# Mutating a nanobody against the ribonuclease VapC

The target is ribonuclease VapC from Thermodesulfobacteriota: MGYMLDTNTCINLIKHRPASIQKKLSSIAVGEVAVSSMVAAELWYGVANSRKKKENQEALEDFFHHVDVLHWPKEAARLYGEIRTELKRNGTPIGAMDLLIAVHGMFLNTILVTDNEKEFAQVPGLKIENWVNR

The starting binder is a nanobody (VHH): QVQLQESGGGLVQAGGSLRLSCAVSGSISNITAMDWYRQAPGKQRELVASLIGNGYTLYADSVKGRFTITRDNAKNTVYLQMNSLKPEDTAVYYCHALYLVSRRESELRYYWGQGTQVTVSS

Backbone model:
Amino acid sequence: MGYMLDTNTCINLIKHRPASIQKKLSSIAVGEVAVSSMVAAELWYGVANSRKKKENQEALEDFFHHVDVLHWPKEAARLYGEIRTELKRNGTPIGAMDLLIAVHGMFLNTILVTDNEKEFAQVPGLKIENWVNR
Amino acid sequence: QVQLQESGGGLVQAGGSLRLSCAVSGSISNITAMDWYRQAPGKQRELVASLIGNGYTLYADSVKGRFTITRDNAKNTVYLQMNSLKPEDTAVYYCHALYLVSRRESELRYYWGQGTQVTVSS
């Protein structure tokens, strides 16, 4: 249906602008690419923690003109709890922030775009693409 | 408008099976979660099963291993297969949907069916 980007994919878009990601983005209809508010929080942390705050703020604000930032829906909270418990039971936990991002994408029936395929592949039912590899 | 209509309830003996259907009058692809709830007389309504997002399922402990929620996109229908039924499963069963009205606005709406009676005799 649509795509949701993880934090590292957004950073690559903003800072490195790799041709593979730009090519993929140009093939996708307007309004089909989004980020979670959790990703937005991580990106703003990156700005606040950076040495070039003004430059990085301007780049981030420009990026947000091109993707939708979606509220993390409270209705996804039960899914988060269930998947976290399942991952613990399987001995394959992932970071809490990464799981919030993944659950948001699952709840909305989207494809998560990430270059951390090994970690996110552990999430049951999550659809993943990696745009950095081509 | 989305409408949900349950069917398939009835009387069954303990150990028997029933399959409930929930027909959706809108696009089923816009539903982010489809739930079955039940309410026994004098009790609060309780969640029985959910089908969330791209197909993640969860179940109440009391029905795990006996009930299965599934989705048929071609028929715009969600099913609850109920096996090994017990008298404690006697209730009105309700279909419930979270419908994504606008992804950009993060707008969700809730819809309830009218319910279907399931009675399990001992």

The site is largely helical. The binder's CDR2 loop lies against target L79, I83 and F107, while CDR3 passes target E75 and H71 to reach D68 and L70. Residues are numbered sequentially along each chain, without an antibody numbering scheme. Every structure and binding effect described here is computed rather than measured. Each variant is compared with the parent sequence, the best design up to that point.

## L58F/L100V

The L58F/L100V variant is predicted to bind the target less avidly than the parent sequence. Binder L58 rests against target R78 and E82, and binder L100 against target L108. One mutation adds a rigid ring and the other shortens a side chain, but the variant cannot be placed reliably enough to show which matters.

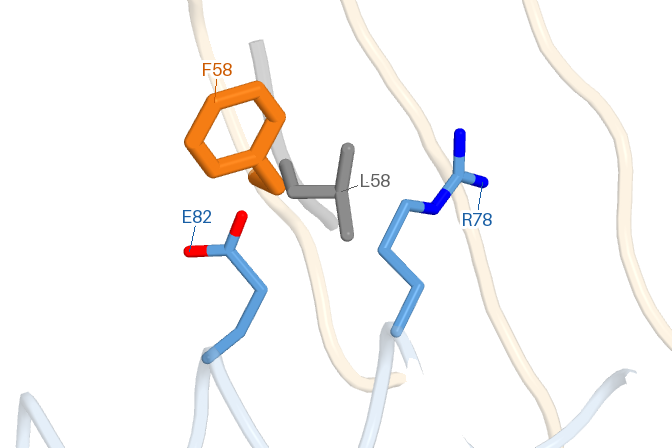
Binder L58F beside target R78 and E82, with the old side chain gray, the new one orange and target residues blue. Here and below, any dashes link polar atoms that lie close in one sampled model; the text goes by what most predictions agree on, which may be fewer bonds.

## N54K/L98M

Following N54K/L98M, the complex is predicted to be much less stable. Binder N54 hydrogen-bonds to the backbone of target G125 and touches K127, while binder L98 meets target E75 and F107. A lysine near target K127 might be repelled, although no dependable model of the variant emerges.

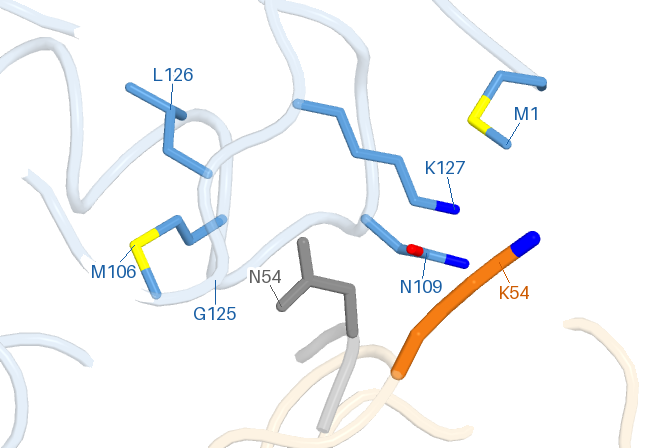
Binder N54K near target N109, G125 and K127.

## S29H/G53K/R104P

The S29H/G53K/R104P substitutions sharply reduce predicted affinity, and the binding geometry becomes uncertain. Binder S29 has no lasting contact to lose, but G53 grazes target M106, F107 and N109, where lysine may not fit. Proline at binder 104 also cannot keep the arginine's salt bridge to target D68.

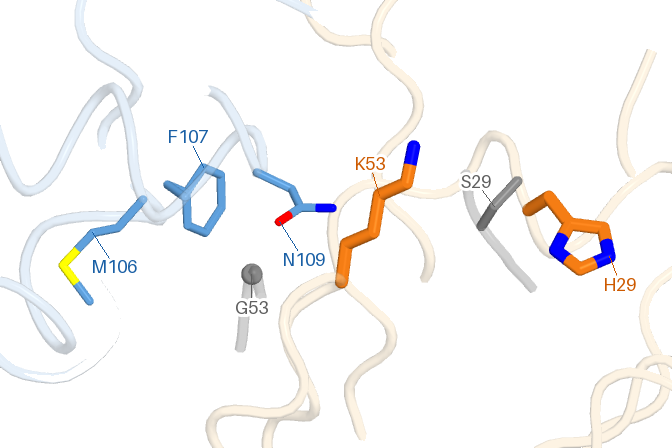
Binder G53K and S29H, with target M106, F107 and N109.

## I52Y/G53A

Modelled in complex with the target, the I52Y/G53A variant is a stronger binder. Binder Y52 keeps the isoleucine's partners, target L79 and F107, and may cover them better with its ring. The methyl of binder A53 settles against target N109, which glycine only brushed. Elsewhere, binder S106 gains target P73 and binder L58 loses target R78. Either mutation could be responsible, and both enter the parent sequence.

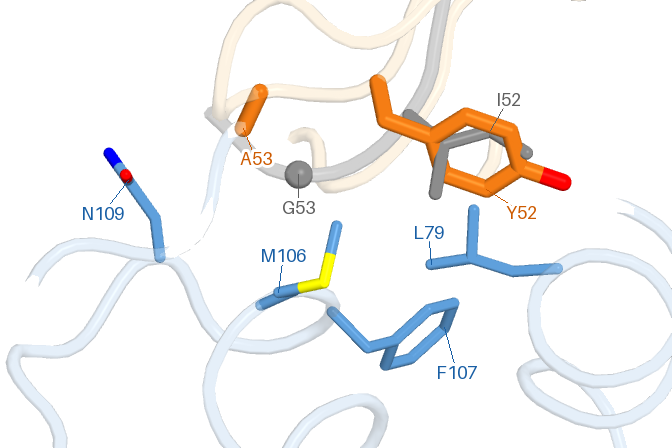
Binder I52Y and G53A against target L79, F107 and N109.

## Y56F/R104V/Y110W

The Y56F/R104V/Y110W variant is expected to bind far less avidly than the parent sequence. Binder F56 still meets target L79 and I83, but leaves P124 and lacks the hydroxyl that bonded to E86. Binder V104 gives up the salt bridge to target D68, and binder W110 the hydrogen bond to target E75. Losing these carboxylate interactions together may explain the size of the drop.

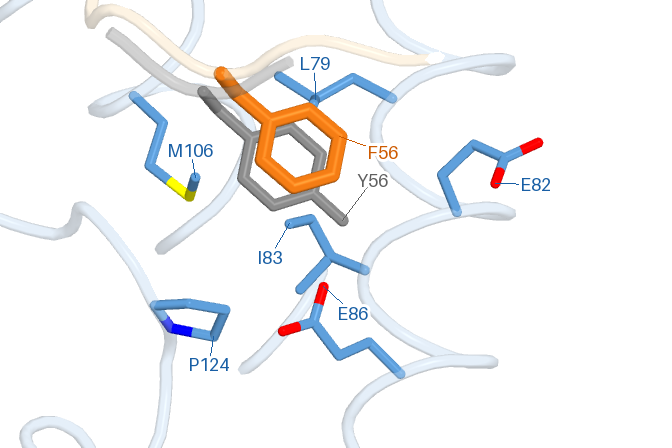
Binder Y56F among target L79, I83, E86 and P124.

## E105Y/S106Y

Following E105Y/S106Y, the modelled complex is less stable. Binder position 105 contributes little contact before or after. Binder Y106 touches target P73 and hydrogen-bonds to E75, but abandons the serine's packing and backbone hydrogen bond at target H71. The large ring may be unable to sit as close to that stretch of backbone.

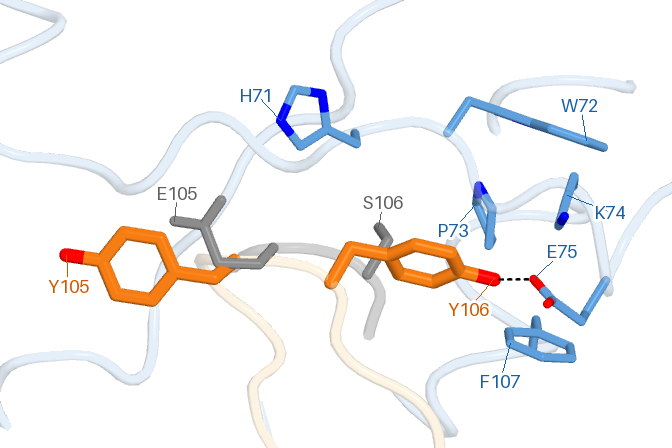
Binder S106Y and E105Y near target H71, P73 and E75.

## Y52F/A53S/N54L/Y110G

The Y52F/A53S/N54L/Y110G substitutions greatly reduce computed affinity. Binder L54 and G110 lack the side-chain groups that bonded to target G125 and E75, respectively. Binder position 52 loses a hydroxyl, while 53 gains one beside target N109. With no trustworthy structure for the variant, the cause remains open.

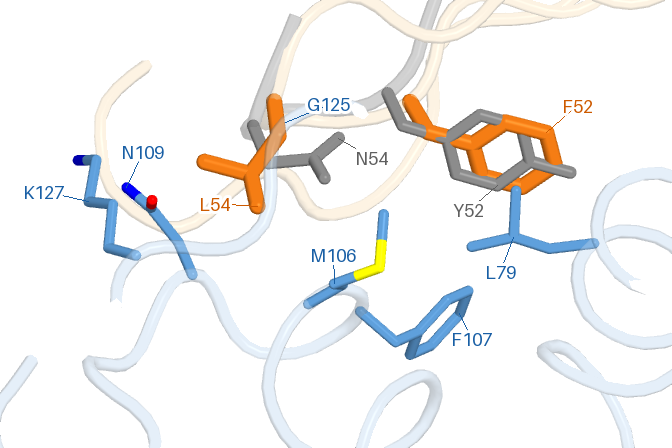
Binder N54L and Y52F, with target L79, F107, N109 and G125.

## L58Y/R103F/S106F

In the model, the L58Y/R103F/S106F variant is a much weaker binder. Binder Y58 stays against target E82. Binder F103 lies on target L70, L108 and T110, without the arginine's bonds to G31 and D68. Binder F106 reaches target F107 and L108 but, like tyrosine before it, leaves H71.

Binder Y52 also loses target F107. New polar bonds from binder D35, S50 and Y52 to target R78 apparently do not compensate, so added contacts alone are a poor guide.

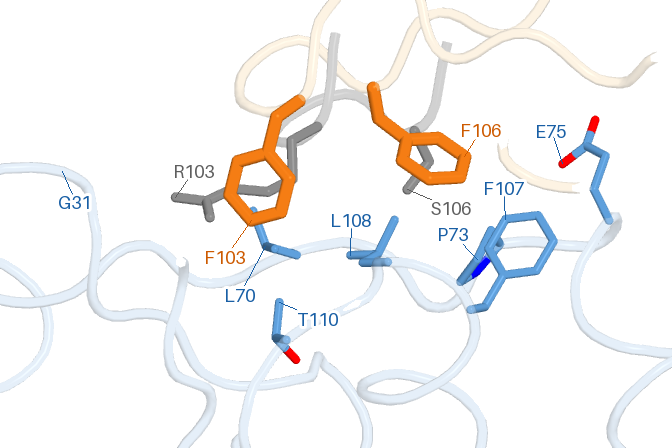
Binder R103F and S106F near target L70, P73, F107 and L108.

## T32V/Y110E

The T32V/Y110E variant is predicted to bind more avidly than the parent sequence. Valine at binder 32 replaces the threonine hydroxyl with a methyl, plausibly a better match for the ring of target F107, which both residues touch. Binder E110 loses the tyrosine's hydrogen bond to target E75 and makes no steady contact, so the contacts suggest no benefit there. Both mutations are carried forward.

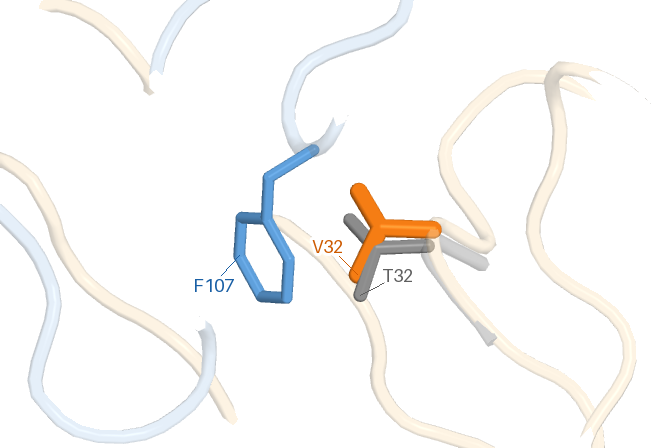
Binder T32V beside target F107.

## L98I/S106V

Following L98I/S106V, the complex is predicted to be about equally stable. Binder V106 packs against target L70, H71 and P73, and the backbones of binder residues 105 and 106 hydrogen-bond to target H71. However, binder I98 loses target F107, binder R103 loses target L70, and binder E110 approaches the like-charged target E75. Gains and losses may cancel, and the parent sequence is retained.

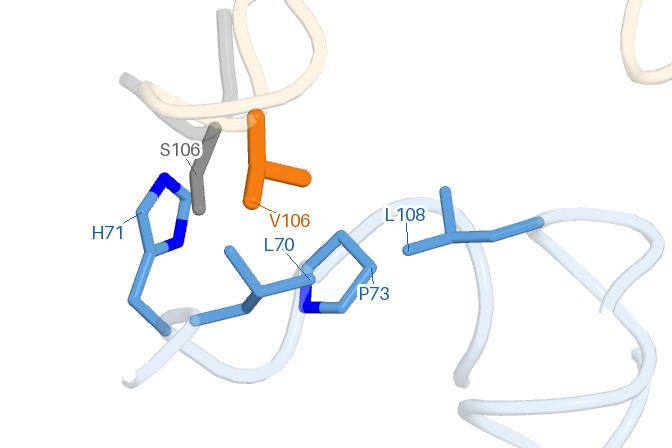
Binder S106V against target L70, H71 and P73.

## Y56A/L98I/R103H/E105K

The Y56A/L98I/R103H/E105K substitutions are expected to reduce affinity severely. Alanine at binder 56 forfeits nearly all the tyrosine's packing and its bond to target E86, and nearby binder N54 loses its bond to target G125. Binder H103 only skims target L70, binder I98 again loses target F107, and binder K105 finds no steady partner. Thinner contact across both loops probably accounts for the decline.

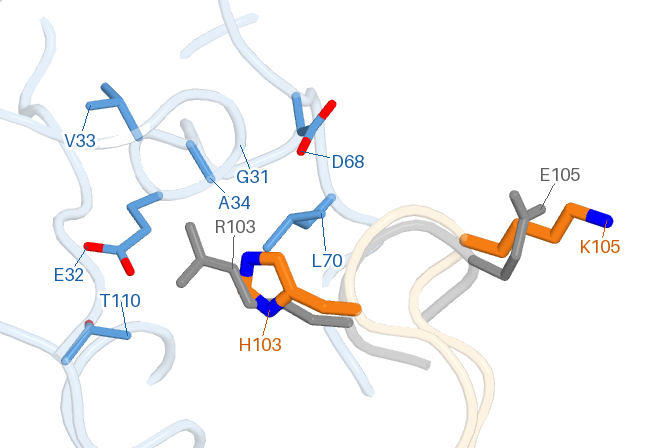
Binder R103H and E105K, with target G31, A34, D68 and L70.

## Y56N/L58I

Modelled with the target, the Y56N/L58I variant is seemingly no different as a binder. Binder N56 only brushes the tyrosine's site and makes no bond to target E86, while binder I58 keeps target E82 and adds R78. That addition may offset the loss, although the contacts do not fully explain the tie. Binder Y56 thus appears replaceable in at least one setting. The parent sequence is unchanged.

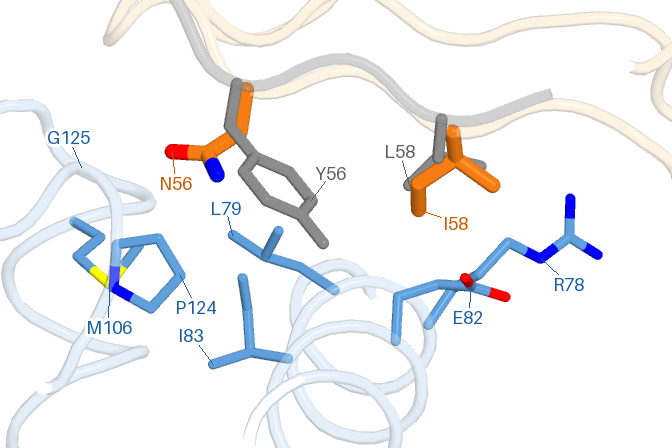
Binder Y56N and L58I near target R78, L79, E82 and I83.

## A33V/N54P/R103F/S106V

The A33V/N54P/R103F/S106V variant is expected to bind more avidly than the parent sequence, which it replaces. Binder P54 trades the hydrogen bond to target G125 for packing against M106 and N109, while binder V33, like the alanine, has no steady contact. Binder F103 spreads over target A34, L70, L108 and T110, a largely nonpolar patch suited to a ring. Binder V106 covers target L70, H71 and P73. Between them, binder R104 packs against target D68 and the binder E105 backbone bonds to target H71.

R103F appeared earlier in a much poorer variant, alongside L58Y and S106F. Its value may depend on its neighbours, such as a compact residue at 106.

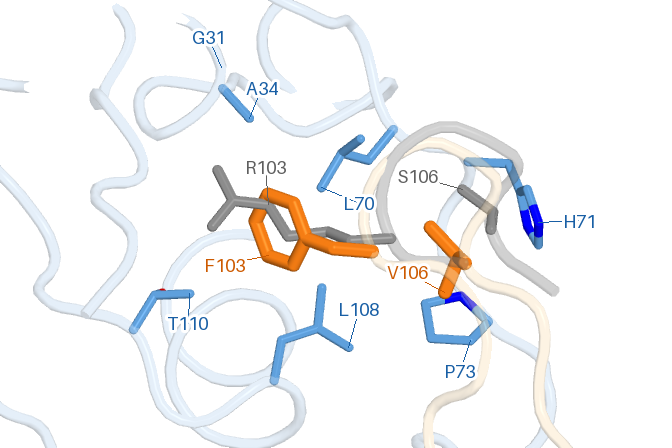
Binder R103F and S106V against target A34, L70, H71, P73 and T110.

## L98I/Y99K/S102N

Following L98I/Y99K/S102N, the computed complex is more stable, and all three mutations are kept. Binder positions 99 and 102 have no persistent target contact before or after. Binder I98 keeps target E75 but loses F107, and target L108 exchanges binder F103 for binder V32. Binder E110 again nears target E75. These contacts do not explain the improvement.

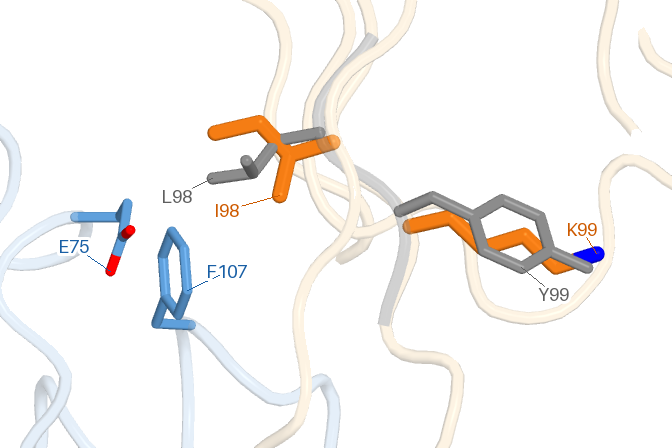
Binder L98I and Y99K, with target E75 and F107.

## Y56D/F103M/L108Q

The Y56D/F103M/L108Q substitutions greatly reduce predicted affinity and leave no well-defined complex. Aspartate at binder 56 would bring a negative charge near target E82 and E86, which the neutral asparagine did not. Binder M103 removes the ring from target L70, and binder Q108 puts a polar group where leucine met target F107. Any of these could contribute.

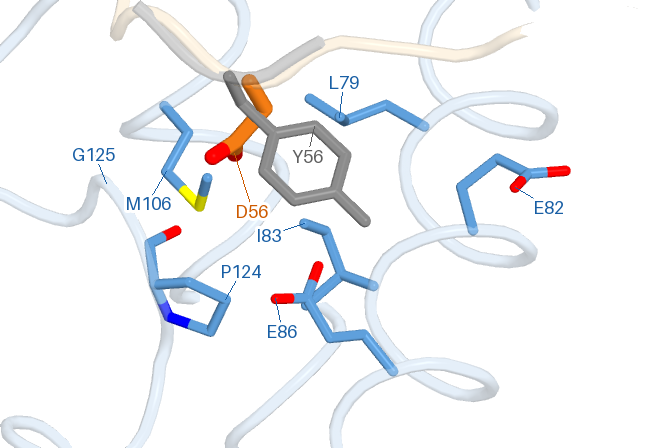
Binder Y56D among target L79, E82, I83 and E86.

## The resulting design

The best design carries T32V/A33V/I52Y/G53A/N54P/L98I/Y99K/S102N/R103F/S106V/Y110E and is predicted to bind far better than the starting nanobody.

Its sequence is: QVQLQESGGGLVQAGGSLRLSCAVSGSISNIVVMDWYRQAPGKQRELVASLYAPGYTLYADSVKGRFTITRDNAKNTVYLQMNSLKPEDTAVYYCHAIKLVNFREVELREYWGQGTQVTVSS

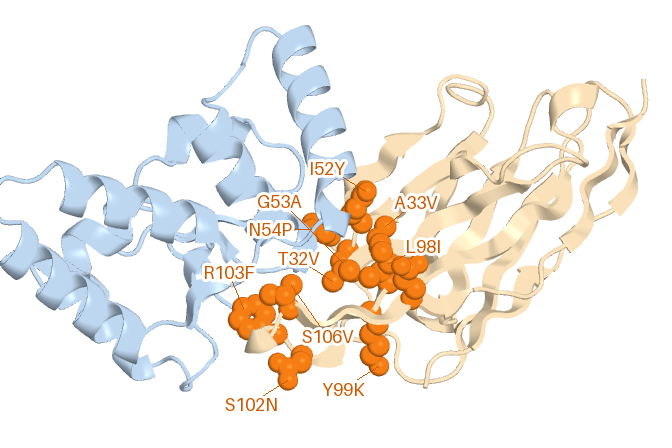
The whole final complex, with the target pale blue, the binder pale orange and the mutated side chains as orange spheres.

## What the target wants from a binder

The predictions favor nonpolar coverage of two patches, although every variant combines mutations, so individual preferences are inferences. Around target L79 and F107, they favor binder V32, Y52 and L108, with compact A53 and P54 against target N109. Around target L70 and P73, they favor an aromatic residue at binder 103 paired with valine at 106. Binder L47, L58, I98 and L100 add supporting contacts.

Target D68 and E86 are served by binder R104 and Y56, respectively. Both variants that replace R104 fare much worse, as do those that replace Y56, except Y56N/L58I. By contrast, the hydrogen bond from binder 110 to target E75 appears dispensable.

The predictions disfavor combinations that put an aromatic ring at binder 106, lysine at 53 or 54, or aspartate at 56, and those that strip several bonds to the target's acidic residues at once.